A helical minibinder against a Jatrophihabitans DUF985 domain-containing protein

The starting design is a 71-residue minibinder that lays two helices against a DUF985 domain-containing protein from Jatrophihabitans. All structures and effects on binding described here are computed, and none is measured in the laboratory.

Target sequence: MTTLDPRALGMQPHPEGGWYRETWRHEATVETPAGTRPLATCVAFLLEPGQHSAWHRVRSPELWLWQGGGALLLTVGGTADAPVAGAEVRLDVGGQHLVQGEEWQTARPAGAEAVLVACVVSPGFDFADFSLAPA

Starting binder sequence: SKKIKVLIKLLKMFIKNLKELIKELAEAISSGGDEEEIEMIIENIKQTIRWIIGAIKKLIKAIEEELKKQQ

The two are predicted to dock like this:
């Protein structure tokens, strides 16, 4: 049984909270209004019990795919200048959810287990496209 | 501004992550580490550098916006 230990998984702390490692970066690129981006990127993302993914948004759509551990609660927050908590989605075995570009999002483990997800972003992720909500 | 303070904090986090990755790389090389482990550390370093550059670009833009408000 594999332990969900971020350091053993080669992960680094993420600015939104939790731990991440980029697992795929597409070699081809596409031009976007914000500059050149890979066609897609994927990160492994881990939230330990008590951690959460702070309210954030990304210019590109982001597909969350459950990979292991406990269930995840993902909340979207609209596209205004500040998030307003809206729908909450539960992700567990076989679960996935597409967050639209510029849509605010936040996430936390549903319970006392760590949660591992994959997050695919296309056009691919660049930190220039990433924003945290104030406070 | 609060946006600028947040960006500085995040940039400091990325720089710390980079420093730790460089230490991990040096240790892996000196101990005759597995090629796959070394490649993973190098990819993490490349990714962290990309995010540092992105954070610096966002910080400069935020500072320029703040200076315009003071006109």
């Amino acid at each position: 049984m594999t332990t969900l230990d971020p350091r053993a998984l080669g992960m680094q702390p993420h600015p939104e909270g939790g731990w991440y490692r980029e697992t795929w970066r597409h070699e081809a690129t596409v031009e976007t209004p914000a500059g050149t981006r890979p066609l897609a990127t994927c990160v492994a993302f881990l939230l330990e019990p008590g951690q959460h993914s702070a309210w954030h948004r990304v210019r590109s759509p982001e597909l969350w795919l459950w990979q292991g551990g406990g269930a995840l609660l993902l909340t979207v927050g609209g596209t205004a200048d500040a998030p307003v908590a809206g729908a909450e989605v539960r992700l567990d075995v076989g679960g996935q959810h597409l967050v639209q570009g510029e849509e605010w999002q936040t996430a936390r483990p549903a319970g006392a287990e760590a949660v591992l997800v994959a997050c695919v972003v296309s056009p691919g992720f660049d930190f220039a496209d990433f924003s945290l909500a104030p406070a | 501004s609060k946006k600028i303070k947040v960006l500085i904090k995040l940039l400091k986090m990325f720089i710390k992550n980079l420093k730790e990755l460089i230490k991990e790389l040096a240790e892996a090389i000196s101990s005759g580490g597995d090629e796959e482990e070394i490649e993973m550390i190098i990819e993490n370093i490349k990714q962290t550098i990309r995010w540092i550059i992105g954070a610096i670009k966002k910080l400069i833009k935020a500072i320029e916006e703040e200076l315009k408000k003071q006109q």

On binder helix 1, L10, M13 and F14 gather around target P15, while N17 and L21 meet target P13 and Q12. On helix 2, M40, N44, Q47 and R50 span target G10, Y20, R21, E22 and R25. Farther along, binder W51 lies among target H14, P15, Y20, F125 and F127, and binder A55 and K58 also rest on F127. Each variant is compared with the template, the best design up to that point.

The change G54→A, in binder helix 2, is predicted to stabilize the complex. Glycine only grazes target D126, F127 and A128, whereas alanine packs against F127 and A128, and binder K58 gains a hydrogen bond to the F127 backbone. The methyl group probably fills a small gap and may also steady the helix. This variant becomes the template.

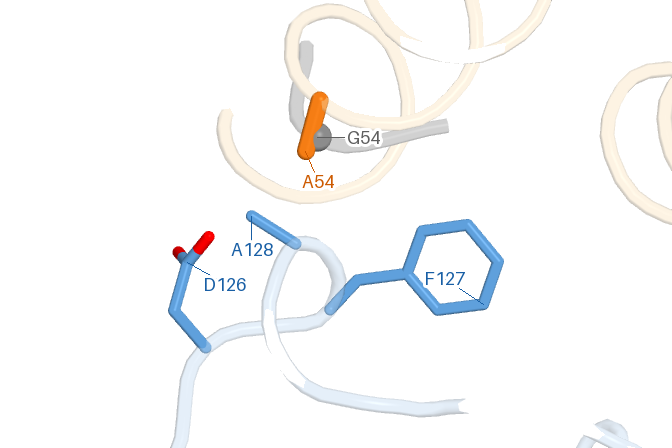
Binder G54→A beside target D126, F127 and A128, with the old side chain in gray, the new one in orange and target residues in blue. Only one of the repeated predictions is pictured each time, with dashes for its possible hydrogen bonds; the text goes by what most predictions agree on, which may be fewer bonds.

K58→F, one turn farther along, is computed to be strongly unfavorable. Lysine lies against target F127 and A128 and hydrogen-bonds to the backbone of F127 and F130. With phenylalanine the binder cannot be placed reliably, so the cause is uncertain, although this ring cannot donate the bonds that lysine makes.

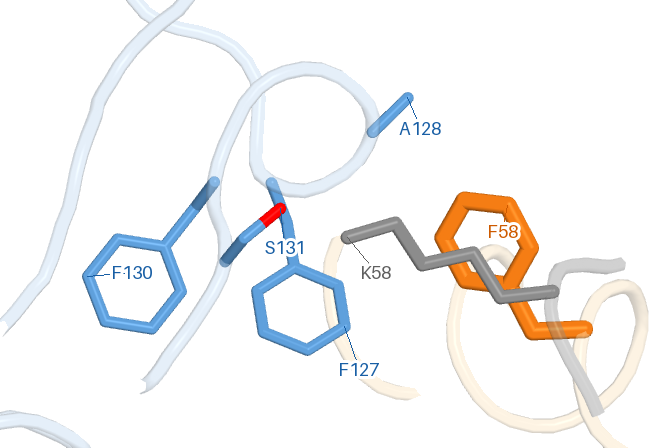
Binder K58→F with target F127, A128, F130 and S131.

In helix 1, F14→V is predicted to diminish binding sharply. Phenylalanine bridges target P15 and F127, but valine hardly reaches P15. Binder L10, M13 and M40 also lose contacts, despite gains elsewhere that include a salt bridge from binder E24 to target R7. Valine seems too small to fill this hydrophobic site.

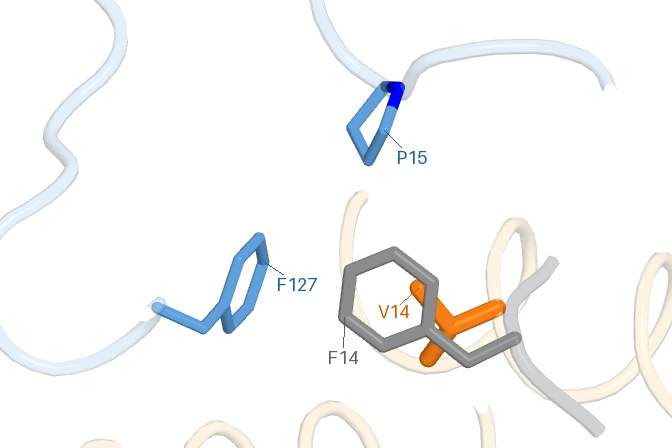
Binder F14→V with target P15 and F127.

The L21→H variant, also altered in helix 1, is a much poorer predicted binder. Histidine trades leucine's packing against target Q12 for a hydrogen bond to it. Meanwhile binder N44 loses its bond to the target G10 backbone, and binder M40 and Q47 stop packing against target R21 and Y20, respectively. The new bond apparently does not make up for a looser fit of helix 2.

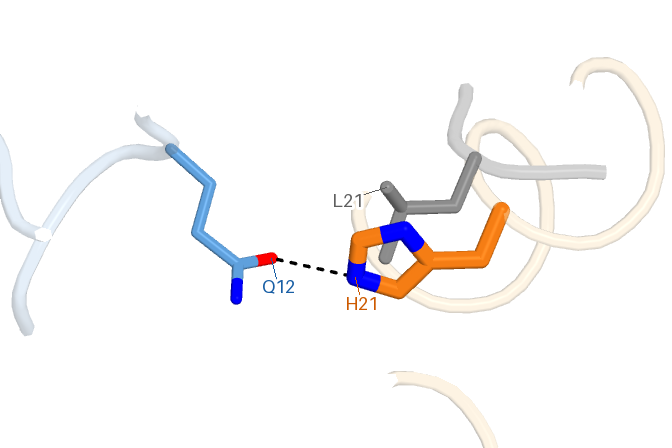
Binder L21→H with target Q12.

K58→Q is heavily disfavored by the calculation. Glutamine keeps the packing against target F127 and A128 but makes neither of lysine's backbone hydrogen bonds, and binder A54 loses contact with A128. This suggests that packing alone is insufficient at position 58.

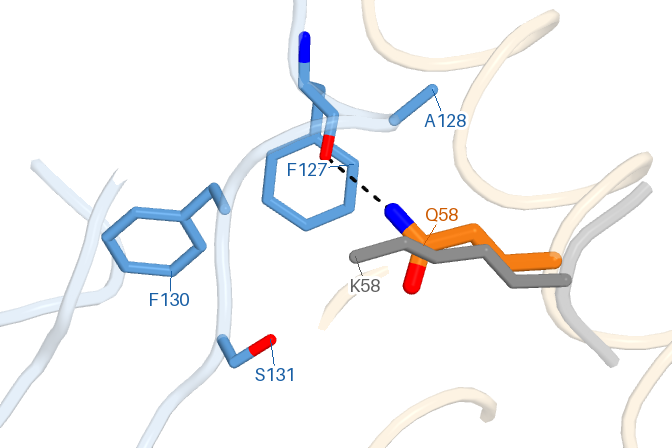
Binder K58→Q with target F127, A128, F130 and S131.

A55→F, in helix 2, is predicted to destabilize the complex severely. Alanine sits directly against target F127, and the variant yields no dependable arrangement of the two chains. A plausible reading is that a large ring has no room here.

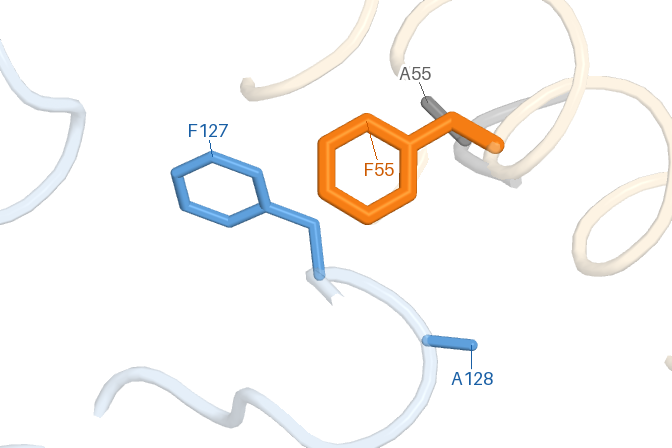
Binder A55→F with target F127 and A128.

The calculation strongly disfavors R50→W in helix 2. Arginine forms a salt bridge with target E22 and lies against target R25, despite their like charges. Tryptophan finds no lasting contact with the target. Binder Q47 picks up a hydrogen bond to E22, but this presumably cannot replace the charge pair.

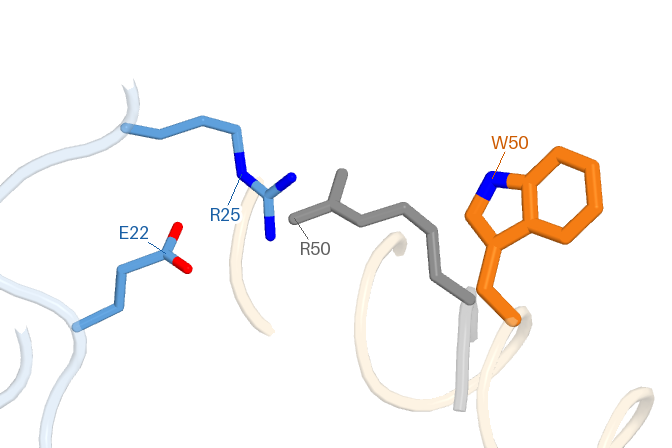
Binder R50→W with target E22 and R25.

L21→Y is computed to be unfavorable. Tyrosine packs against target Q12 as leucine does, and binder Q47 gains a hydrogen bond to target E22, but binder N44 again loses its bond to target G10. Both rings tried at position 21 share this loss, suggesting that they disturb the seating of the neighboring helix.

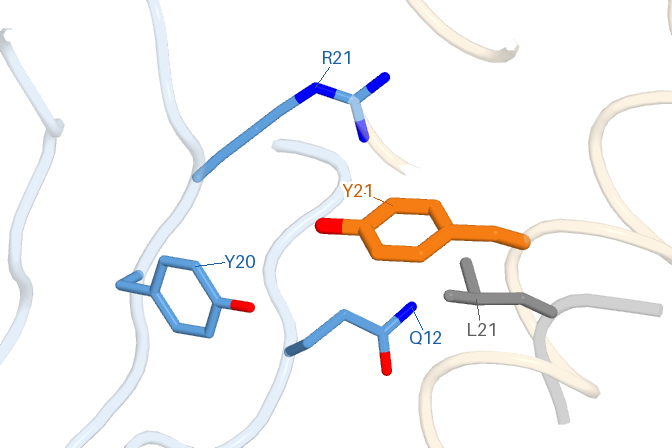
Binder L21→Y with target Q12, Y20 and R21.

R50→N gives a far poorer predicted binder. Short, neutral asparagine holds neither target E22 nor R25, so polarity alone appears inadequate here. Elsewhere, binder K58 shifts a backbone hydrogen bond from target F127 to A128, and binder E24 pairs with target R7 without rescuing the variant.

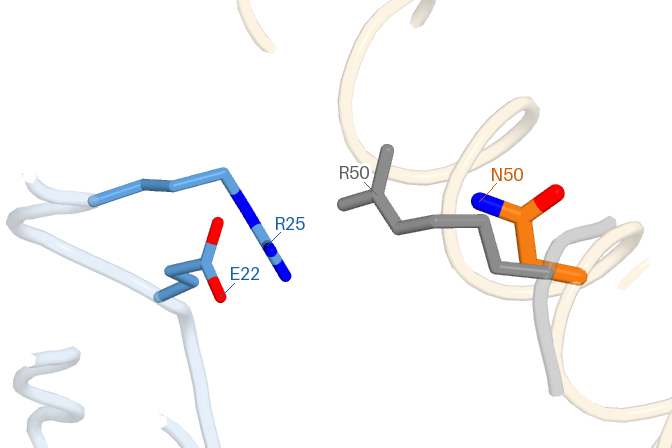
Binder R50→N with target E22 and R25.

K58→P is predicted to destabilize the complex greatly. The model gives no trustworthy placement from which to read contacts. Proline cannot reproduce lysine's bonds to the target backbone and tends to break helices, and either property could be responsible.

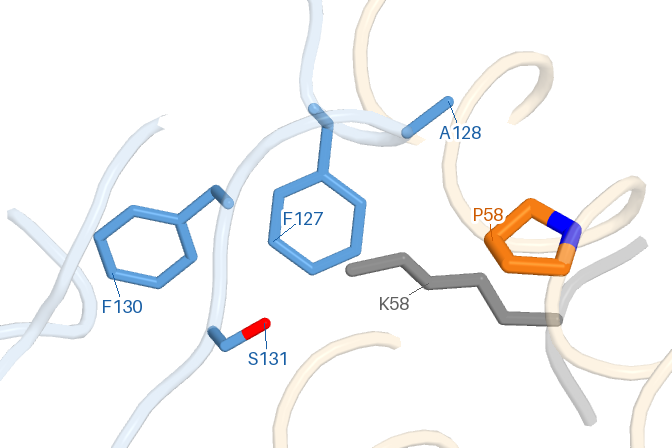
Binder K58→P with target F127, A128, F130 and S131.

With K58→N, binding is predicted to diminish steeply. Asparagine merely brushes target F127 and A128, the backbone hydrogen bonds disappear, and binder A54 no longer packs against A128. Together with the glutamine result, this points to a need for lysine's reach and charged amino group.

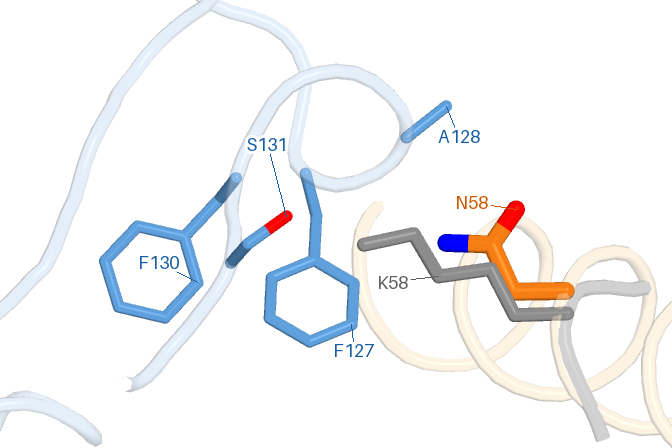
Binder K58→N with target F127, A128, F130 and S131.

A54→E is computed to be highly unfavorable. Glutamate still lies against target F127 and A128, but binder R50 loses both its salt bridge with target E22 and its packing against R25, and binder N44 loses its bond to target G10. The larger, acidic side chain may shift the helix, compete for R50 or be repelled by nearby target D126.

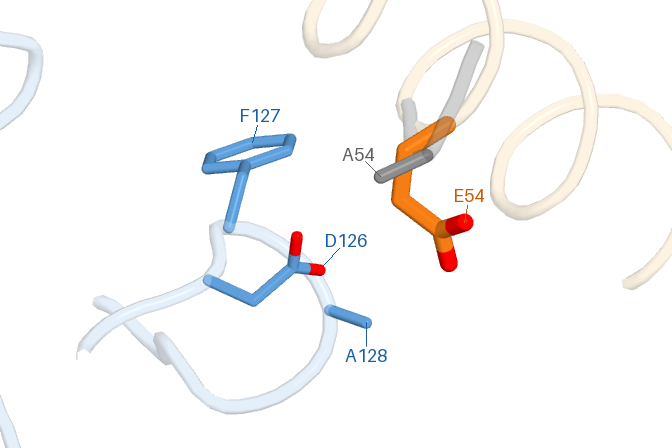
Binder A54→E with target D126, F127 and A128.

L10→A, in helix 1, is predicted to boost binding greatly. Alanine retains leucine's contacts with target P15 and F127 but gives up target L132, which binder V6 now meets. Binder W51 stops packing against P15. These contacts do not readily explain so large a gain, although a smaller side chain may relieve crowding. The variant, carrying A10 and A54, becomes the template.

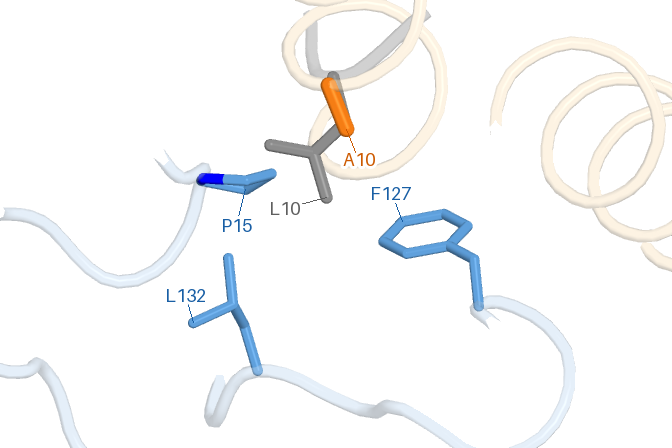
Binder L10→A with target P15, F127 and L132.

M13→I, one turn along helix 1, leaves predicted binding essentially unchanged. Isoleucine keeps methionine's contacts with target P13 and P15 but loses target H14. Binder K2 and N17 gain packing against target P134 and Q12, respectively, which may offset that loss. The template retains M13.

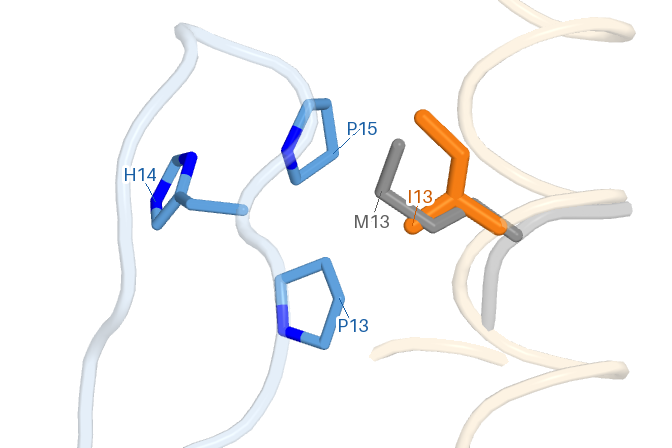
Binder M13→I with target P13, H14 and P15.

The R50→S variant is strongly disfavored by the calculation. Serine only skims target D126 and has no hold on target E22 or R25. Binder M40 and N44 also release target G10, and binder A10 loses target F127. Every replacement tried at position 50 removes the E22 salt bridge and the R25 packing, making those losses the likeliest shared cause.

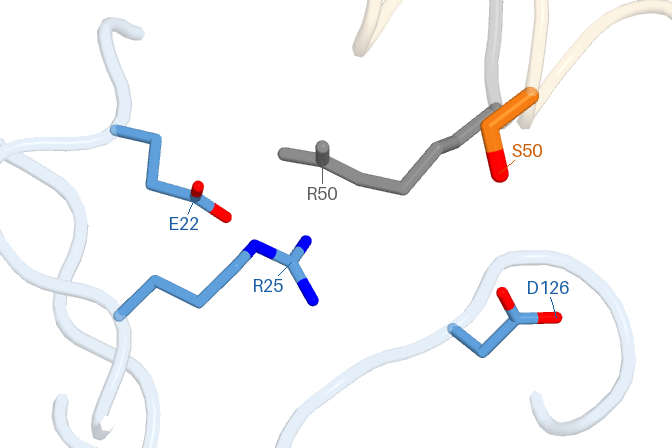
Binder R50→S with target E22, R25 and D126.

A55→G is computed to be about neutral. Alanine's packing against target F127 fades to a marginal contact, and binder A10 also loses its packing there. Given the phenylalanine result, staying small seems to matter more at position 55 than the methyl contact does. The template keeps A55.

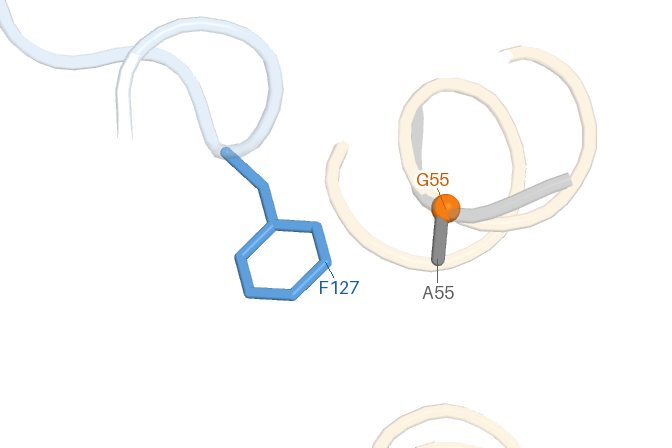
Binder A55→G with target F127.

N17→D, in helix 1, is predicted to destabilize the complex substantially. Asparagine hydrogen-bonds to the backbone of target P13, whereas aspartate makes only faint contact with target Q12 and P13. The two side chains are similar in shape, but a carboxylate cannot donate a hydrogen bond to a backbone carbonyl, which probably accounts for the difference.

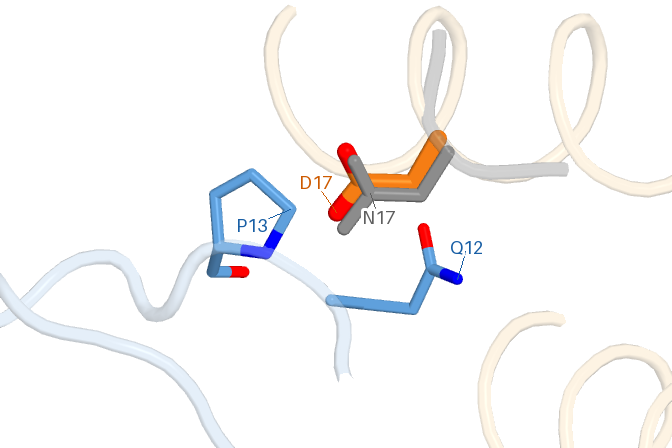
Binder N17→D with target Q12 and P13.

The best design overall is L10→A/G54→A, a far better predicted binder than the starting design. Its interface is modelled with confidence and also includes a salt bridge between binder E20 and target R7.

Final binder sequence: SKKIKVLIKALKMFIKNLKELIKELAEAISSGGDEEEIEMIIENIKQTIRWIIAAIKKLIKAIEEELKKQQ

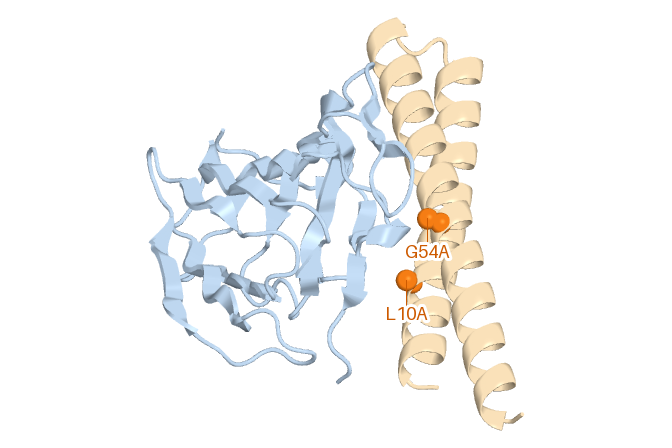
The final complex, with the target in pale blue, the binder in pale orange and the side chains changed by L10→A/G54→A as orange spheres.

Against this target, the predictions favor a closely fitted hydrophobic surface around target P15 and F127. On the binder, that means a large ring at position 14, alanine at 10 and 54, and alanine or glycine at 55, while position 13 accepts methionine or isoleucine. Binder W51 sits among the target's aromatic residues, although no variant tests its contribution.

Around this patch, the predictions favor specific polar side chains: binder K58 for the backbone of target F127 and F130, binder R50 for target E22, and binder N17 for the backbone of target P13. Leucine is preferred at binder position 21, against target Q12. They disfavor shrinking position 14 to valine, placing rings at 21 or 55, introducing acids at 17 or 54, and giving up the long, positively charged side chains at 50 and 58.